# Nanobody substitutions against the copper chaperone PCu(A)C

Target, PCu(A)C from Uliginosibacterium: MRKLGAALLLGLLANLAQAGEIKVSQPWAKGILESSRTTMAYMELFSEEEAVIVAASSPLANQVEMRDMQITFDGGPMRSVKVDSITLPARKRVQLTPVSEHFVLQGLKQAIKAGDKLPLILSVRMKNGETRELKLEVVTRGM

Starting nanobody, numbered sequentially along the chain: EVQLVESGGGVVQPGGSLRLSCVASRIDENGDAMAWYRQTPGNQRDWLATISIDGFALYADSVKGRFTVSRDNAKNTVYLQMNSLRPEDTALYYCRDLEFEYWGQGTLVTVSS

A model of the two together, with the target as the first chain:
């Protein structure tokens, strides 16, 4: 009787754990030397349901911007353009790369060497309107 | 400050090849996404190719299959290999850091018939 009750609770928790899950794969940034104050961060995201990244921050940076690489409508130069959000469509892989949507960490408070972990906090608005934080450890690469 | 210096331009016959180079002055501020553009007199600069620091490349349809962008991160250098050159490829060629919007001075390519 008691063991059967525990199994039912685990089943319910498993279902709740799947709702609104966002997976982040291979978050990385280029390492920077002491004179530089800016780096970019990249990753893959997968959200079970539609969600929107509405802000980003890091305790090691003064500011984190969201940007997108866009070709201008009339065929002019490709540009890095500030965006206010990054949409995560339900059950689709979103690749944040140097040539697409990405994060720019500005005013870094210290040098970030290859192998260091760079904390990045994403504020994500879920489909139900709840905002939650994703706390990431971005792996720094030597490049 | 970042400076970008293009080189490798010159005069070549139709069907010929050239390799352009773009060297950045500061490795730690260059160029997770770098691009090549060209400009003819009286026109805006046309995007040709983009290369990311991890080697992903994109091309404009007008040069796909003829031009190859590559990079050597250890030398802080981006290359544009141009094959099967045509008279309409005559232009001033620029490299650009897409994130910080730095431009080089350009290198001239002339394809004479």
């Amino acid at each position: 009787m008691r063991k059967l009750g525990a199994a039912l609770l685990l089943g319910l928790l498993a279902n709740l754990a799947q709702a609104g899950e966002i997976k982040v794969s291979q978050p990385w940034a280029k390492g920077i030397l002491e004179s530089s104050r800016t780096t970019m961060a990249y990753m893959e995201l997968f959200s079970e349901e539609e969600a929107v990244i509405v802000a980003a921050s890091s305790p090691l940076a003064n500011q984190v911007e969201m940007r997108d690489m866009q070709i201008t409508f009339d065929g002019g130069p490709m540009r890095s353009v500030k965006v206010d959000s990054i949409t995560l469509p339900a059950r689709k892989r979103v690749q944040l790369t140097p040539v697409s949507e990405h994060f720019v960490l500005q005013g870094l408070k210290q040098a970030i060497k290859a192998g260091d972990k760079l904390p990045l906090i994403l504020s994500v608005r879920m489909k139900n309107g709840e905002t939650r934080e994703l706390k990431l450890e971005v792996v720094t690469r030597g490049m | 400050e970042v400076q970008l210096v293009e080189s490798g331009g010159g005069v070549v016959q139709p069907g010929g090849s050239l390799r352009l180079s773009c060297v950045a002055s500061r490795i730690d501020e260059n160029g997770d996404a770098m691009a090549w553009y060209r400009q003819t007199p009286g026109n805006q600069r046309d995007w040709l190719a983009t290369i990311s620091i991890d080697g992903f490349a994109l091309y404009a349809d007008s040069v796909k299959g003829r031009f190859t962008v590559s990079r050597d991160n250890a030398k802080n250098t981006v290359y544009l290999q141009m094959n099967s050159l045509r008279p309409e490829d005559t232009a001033l060629y620029y490299c650009r850091d897409l994130e910080f919007e730095y431009w080089g001075q350009g290198t001239l390519v002339t394809v004479s018939s």

The structures and binding effects described here, however plausible, were computed rather than measured.

## 1. Candidate D28N/A33V/E99D

In the binder's CDR1, Asp28 grazed target Lys30, Leu33 and Ser36, and Ala33 rested on target Pro98. In CDR3, Glu99 formed a salt bridge with target Arg67, hydrogen-bonded to Ser80 and His102, and lay against Met40 and His102.

Predicted affinity fell sharply, and the starting design remained the parent sequence. No reliable binding arrangement emerged. The shorter Asp99 may have fallen short of its polar partners, but the substitutions could not be judged separately.

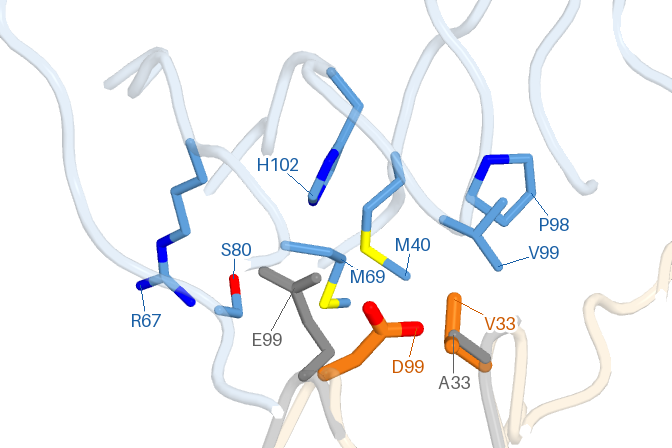
E99D and A33V overlaid on the parent's pose near target Arg67, Ser80, Pro98 and His102, with old side chains gray, new ones orange and target residues blue. In every panel, a dashed line is a polar contact in that particular model; the text follows the consensus of the predictions, so the two can differ.

## 2. Candidate D32R/A33I/F100N

Binder Asp32, in CDR1, paired with the charge of target Lys30, hydrogen-bonded to Tyr42 and touched Met40, Tyr42 and Pro98. Binder Ala33 also met target Pro98, while Phe100 in CDR3 leaned on target Thr38.

This was a far poorer predicted binder and was dropped. Its position on the target was uncertain. Arginine beside target Lys30 could have turned attraction into repulsion, though either other substitution might have contributed.

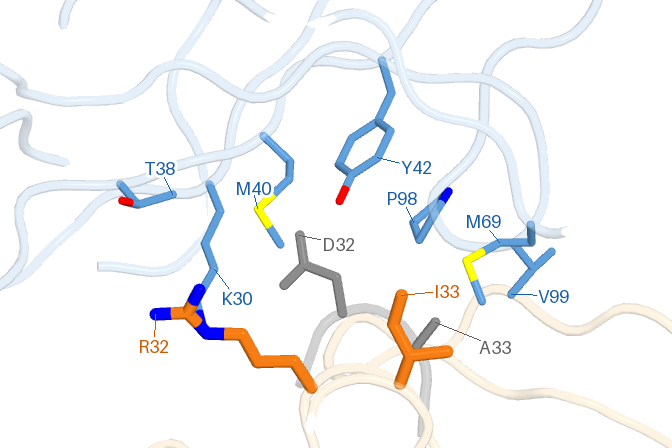
D32R and A33I with target Lys30, Met40, Tyr42 and Pro98.

## 3. Candidate D28W

Binder Asp28 had only glancing contact with target Lys30, Leu33 and Ser36.

Tryptophan here was predicted to destabilize the complex severely and was not kept. The nanobody could no longer be placed reliably. Such light contacts hardly explained the loss; perhaps the small, charged aspartate helped shape CDR1.

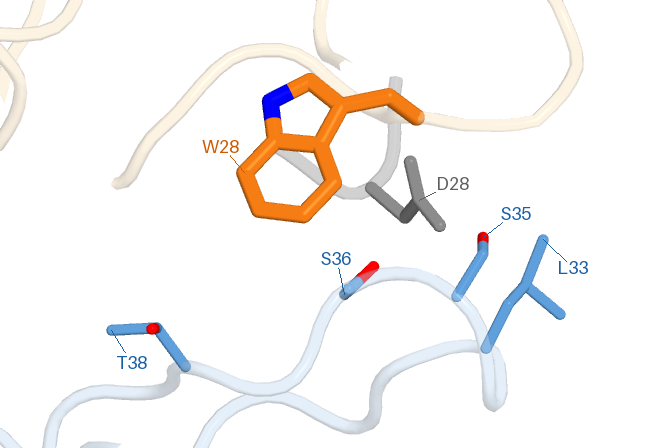
D28W beside target Leu33, Ser35, Ser36 and Thr38.

## 4. Candidate E29R/S52D/F56Y

Binder Glu29, in CDR1, brushed target Ser36. In CDR2, Ser52 sat against target Pro98 and Phe56 against target Val99.

The combination was expected to hurt greatly, so the parent sequence stood. No dependable complex was modelled. A carboxylate against nonpolar proline may have been costly, but so might the charge reversal or the added hydroxyl.

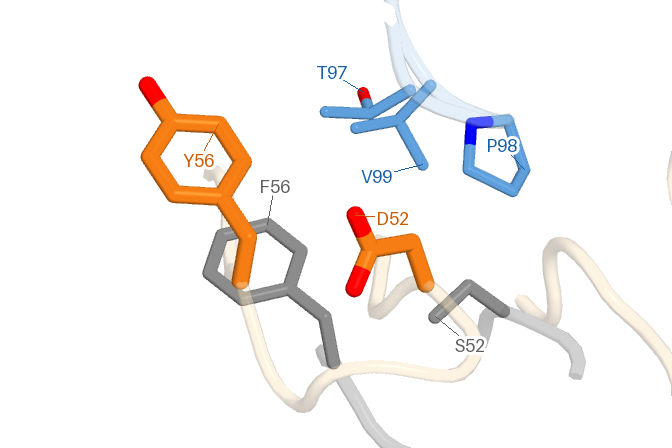
S52D and F56Y near target Thr97, Pro98 and Val99.

## 5. Candidate R96P

Binder Arg96, at the base of CDR3, hydrogen-bonded to the backbone of target Met78.

Predicted affinity dropped steeply, and proline was rejected. The binding mode became unclear. Proline cannot donate a hydrogen bond and restricts the backbone, so it probably removed that link and may have distorted CDR3.

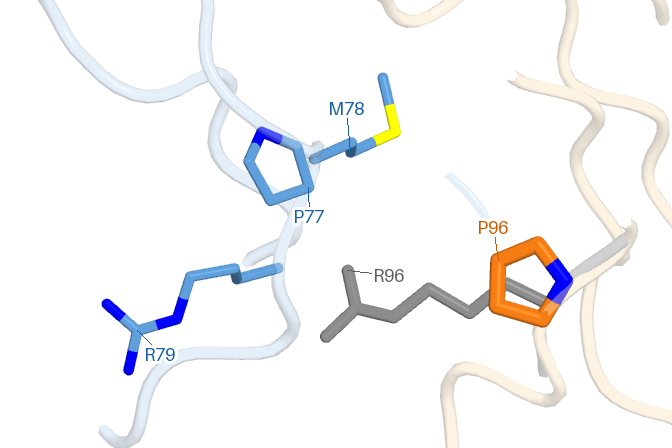
R96P overlaid on the parent's pose beside target Pro77, Met78 and Arg79.

## 6. Candidate I27T/I53F/A57T

Binder Ile53, in CDR2, lay against target Met143. Neither Ile27 in CDR1 nor Ala57 in CDR2 touched the target consistently.

This candidate was a better predicted binder and became the parent sequence. Phe53 now rested on target Trp28 and Lys30, Thr27 skimmed target Leu33 and Met143, and Thr57 made no lasting contact. Binder Arg26 also came near the like-charged target Arg37. An aromatic ring suits both a tryptophan and the hydrocarbon stem of a lysine, making Phe53 a plausible contributor, although it was not tested alone.

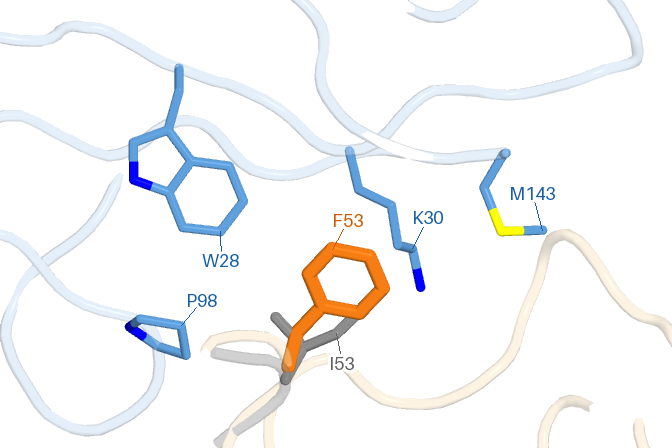
I53F among target Trp28, Lys30, Pro98 and Met143.

## 7. Candidate D32N

Binder Asp32 held its salt bridge to target Lys30 and its hydrogen bond to Tyr42, nestling against both as well as Met40 and Pro98.

The neutral amide was expected to hurt substantially and was discarded. Asn32 kept the Tyr42 hydrogen bond and added one to the backbone of target Pro98, but lost Lys30 and the packing against Tyr42. Elsewhere, binder Leu98 gained a backbone hydrogen bond with target Ser80, while binder Arg26 left target Arg37 and lost a salt bridge to Glu34. The new hydrogen bonds apparently could not make up for the lost charge and snug fit.

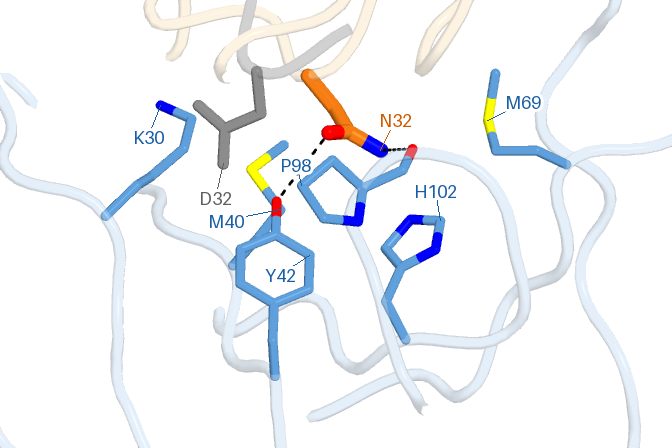
D32N with target Lys30, Met40, Tyr42 and Pro98.

## 8. Candidate L58A

Binder Leu58, in CDR2, made only marginal contact with target Ile71.

Predicted affinity rose, and Ala58 joined the parent sequence. The alanine had no persistent target contact, so the contacts did not explain the gain. Trimming a peripheral side chain may have let its neighbours settle more comfortably.

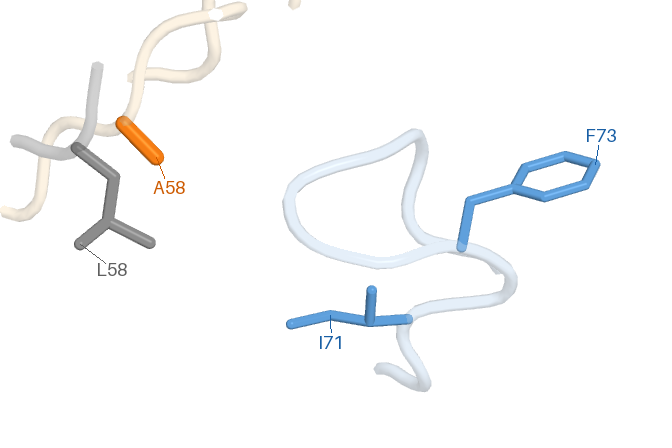
L58A near target Ile71 and Phe73.

## 9. Candidate E99D

Binder Glu99 reached target Arg67, Ser80 and His102 with its carboxylate and lay along Met40 and His102.

Shortening it gave a much poorer predicted binder, which was set aside. No trustworthy placement was found. Because aspartate preserves the charge, reach probably mattered as well. This substitution alone could have accounted for the outcome of candidate 1.

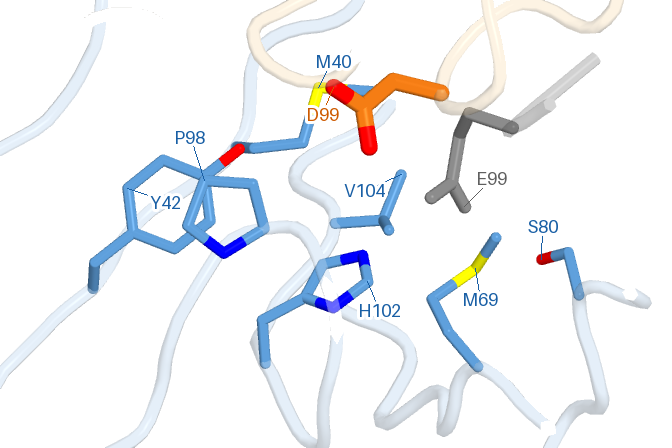
E99D with target Met40, Ser80, His102 and Val104.

## 10. Candidate D28I

In the current parent sequence, binder Asp28 rested against target Leu33.

Isoleucine was predicted to destabilize the complex strongly and was not adopted. The modelled docking was unreliable. Although a hydrophobic residue might seem suited to a leucine neighbour, this result and D28W together suggested that the loop needed aspartate's compact, polar character.

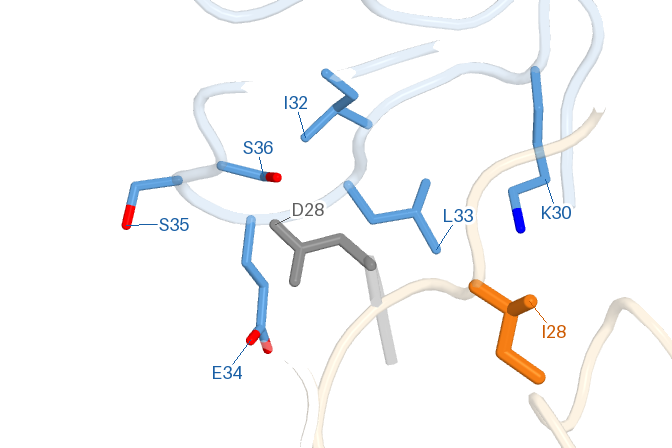
D28I overlaid on the parent's pose near target Lys30, Leu33 and Ser36.

## 11. Candidate D28N/D32W/F53V

Binder Asp28 touched target Leu33, and Asp32 engaged target Lys30, Met40, Tyr42 and Pro98. Binder Phe53 covered target Trp28 and Lys30.

A large fall in predicted affinity left the parent sequence unchanged. The complex had no well-defined geometry. Removing both aspartates, adding bulk at position 32 and losing the ring at position 53 were all plausible causes.

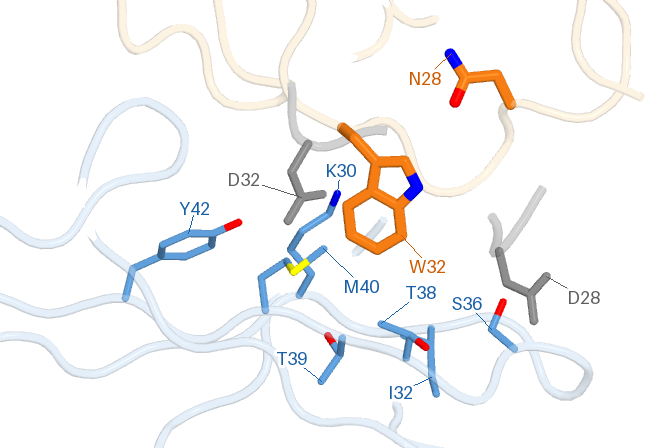
D32W and D28N near target Lys30, Ser36, Thr38, Met40 and Tyr42.

## 12. Candidate R26Q/T27V/T50W

In the binder's CDR1, Arg26 grazed target Glu34, and Thr27 grazed target Leu33 and Met143. Thr50, in CDR2, sat against target Met78.

These substitutions were expected to hurt badly and went no further. The nanobody's orientation was left unresolved. Tryptophan may have been too large for the space beside target Met78, though the CDR1 changes could not be excluded.

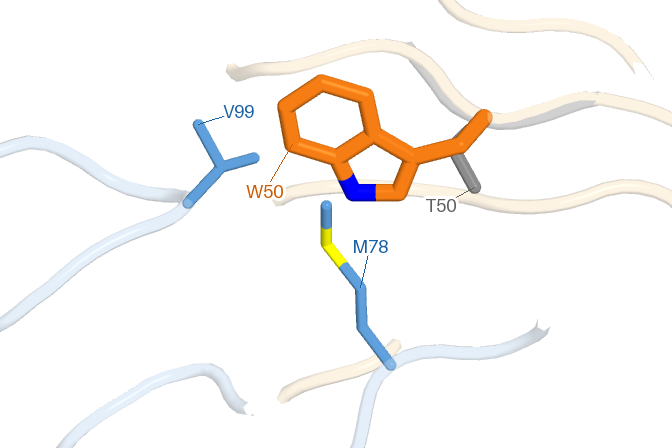
T50W overlaid on the parent's pose beside target Met78 and Val99.

## 13. Candidate E99T

Binder Glu99 still bridged target Arg67, Ser80 and His102 while lying against Met40.

With threonine, the nanobody was a far poorer predicted binder, so glutamate stayed. No convincing complex formed in the prediction. Threonine lacks both the charge and the length of glutamate, consistent with the reach requirement inferred from E99D.

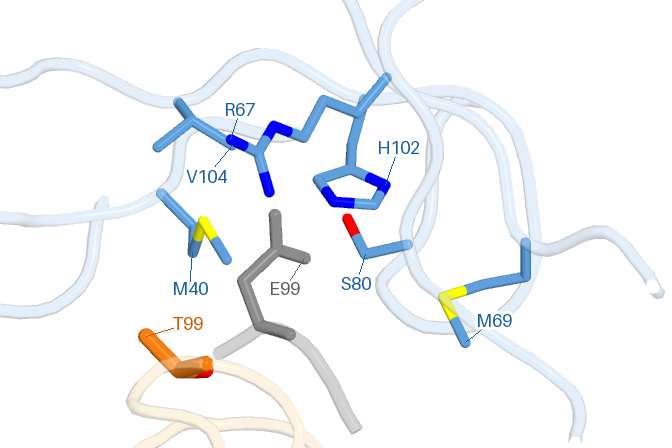
E99T among target Met40, Arg67, Ser80 and His102.

## 14. Candidate R26S/A33V/F100M

Binder Arg26 lightly touched target Glu34, as Ala33 did target Met69, Pro98 and Val99. Binder Phe100 lay over target Thr38 and Met40.

Predicted affinity fell, and the parent sequence was retained. Val33 pressed more closely on target Met69 and Pro98, but Ser26 had no regular contact and Met100 kept only Thr38. Binder Glu29 lost a backbone hydrogen bond to target Lys30, Asp32 lost its packing on Pro98, and Phe53 its packing on Lys30. A closer fit at one position may have displaced others, though no single substitution could be blamed.

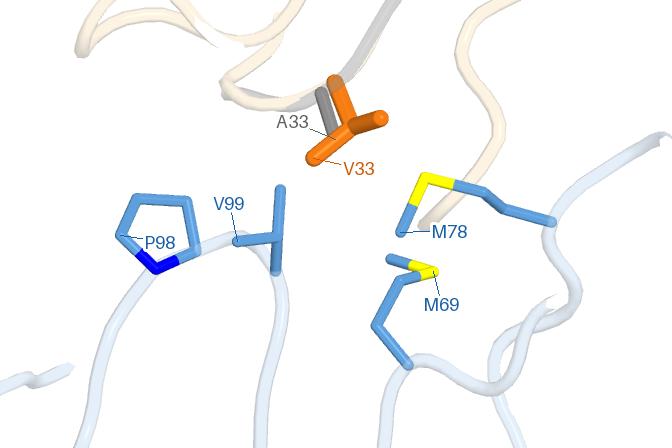
A33V with target Met69, Met78, Pro98 and Val99.

## 15. Candidate N30D

Binder Asn30, in CDR1, lay against target Met40.

Aspartate was predicted to stabilize the complex and was carried into the parent sequence. Asp30 itself only brushed target Lys30 and Met40. However, binder Thr27 gained a backbone hydrogen bond to target Ser36, and Phe53 extended onto target Gly31 and Met143. Binder Asp28 lost its packing on target Leu33, while Glu29 lost its backbone hydrogen bond and Asp32 its salt bridge, both with target Lys30.

The benefit may have come from repositioning the loops, helped by negative charge near the lysine. It also suggested that Asp32's value extended beyond its salt bridge.

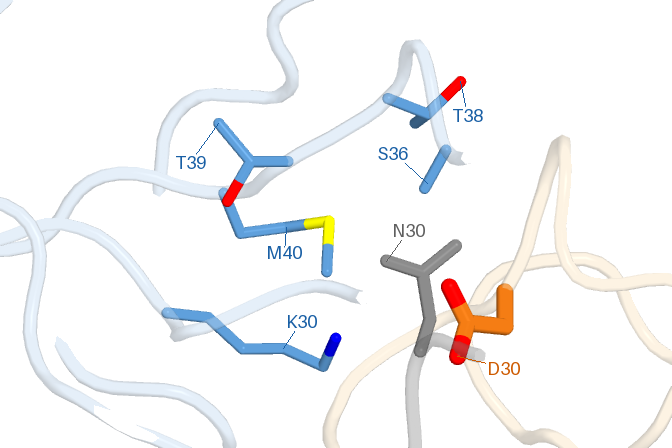
N30D near target Lys30, Ser36, Thr38 and Met40.

## 16. Candidate D30Y/D32V/D54N

Binder Asp30 skimmed target Lys30 and Met40, while Asp32 touched target Lys30 and Pro98 and hydrogen-bonded to Tyr42. Asp54, in CDR2, rested on target Trp28 and Pro98.

The set was predicted to destabilize the complex greatly and was abandoned. No credible arrangement remained. Stripping negative charge from around target Lys30 may have been responsible, and valine could not maintain the Tyr42 hydrogen bond, but the effects were inseparable.

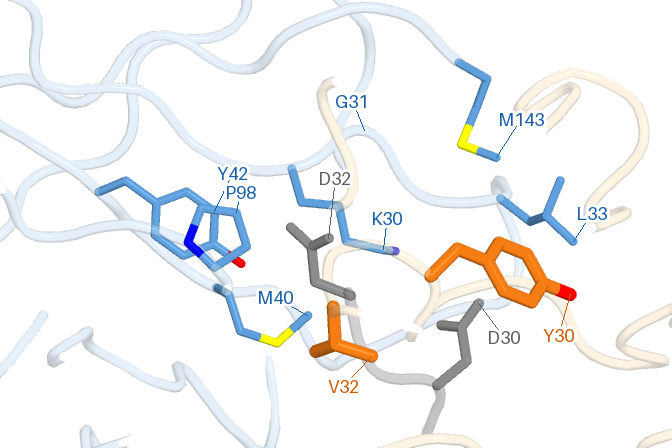
D32V and D30Y overlaid on the parent's pose near target Lys30, Met40, Tyr42 and Pro98.

## The resulting design and the target's preferences

The best design was candidate 15, carrying I27T/N30D/I53F/A57T/L58A. It was a far better predicted binder than the start, with a confidently modelled interface.

Final sequence: EVQLVESGGGVVQPGGSLRLSCVASRTDEDGDAMAWYRQTPGNQRDWLATISFDGFTAYADSVKGRFTVSRDNAKNTVYLQMNSLRPEDTALYYCRDLEFEYWGQGTLVTVSS

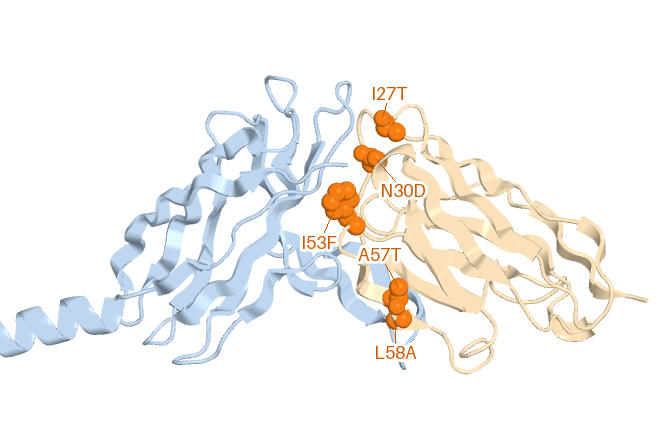
The whole final complex, with the target pale blue, the binder pale orange and side chains that differ from the start as orange spheres.

In CDR3, the predictions favored a long, acidic side chain at binder position 99, where glutamate reached target Arg67, Ser80 and His102 and lay against Val104. Beside it, binder Leu98 met target Met69 and paired its backbone with Ser80, and Phe100 covered target Thr38.

In CDR1, they favored small acidic residues. Binder Asp32 fitted against target Lys30 and Pro98 and hydrogen-bonded to Tyr42, Asp28 made a backbone hydrogen bond to target Thr38, and Asp30 was preferred to asparagine.

In CDR2, they favored a small residue at position 58. The best design also had an aromatic Phe53 spanning target Trp28, Lys30, Gly31 and Met143, although its benefit was seen only together with Thr27 and Thr57. Binder Ser52, Asp54 and Phe56 covered the target's Pro98 and Val99.

The predictions argued against shortening binder Glu99, neutralizing Asp32, replacing Asp28 with a large hydrophobic residue, or putting proline at position 96. Even changes as conservative as E99D and D32N carried large predicted costs, so both reach and charge appeared to matter on this surface.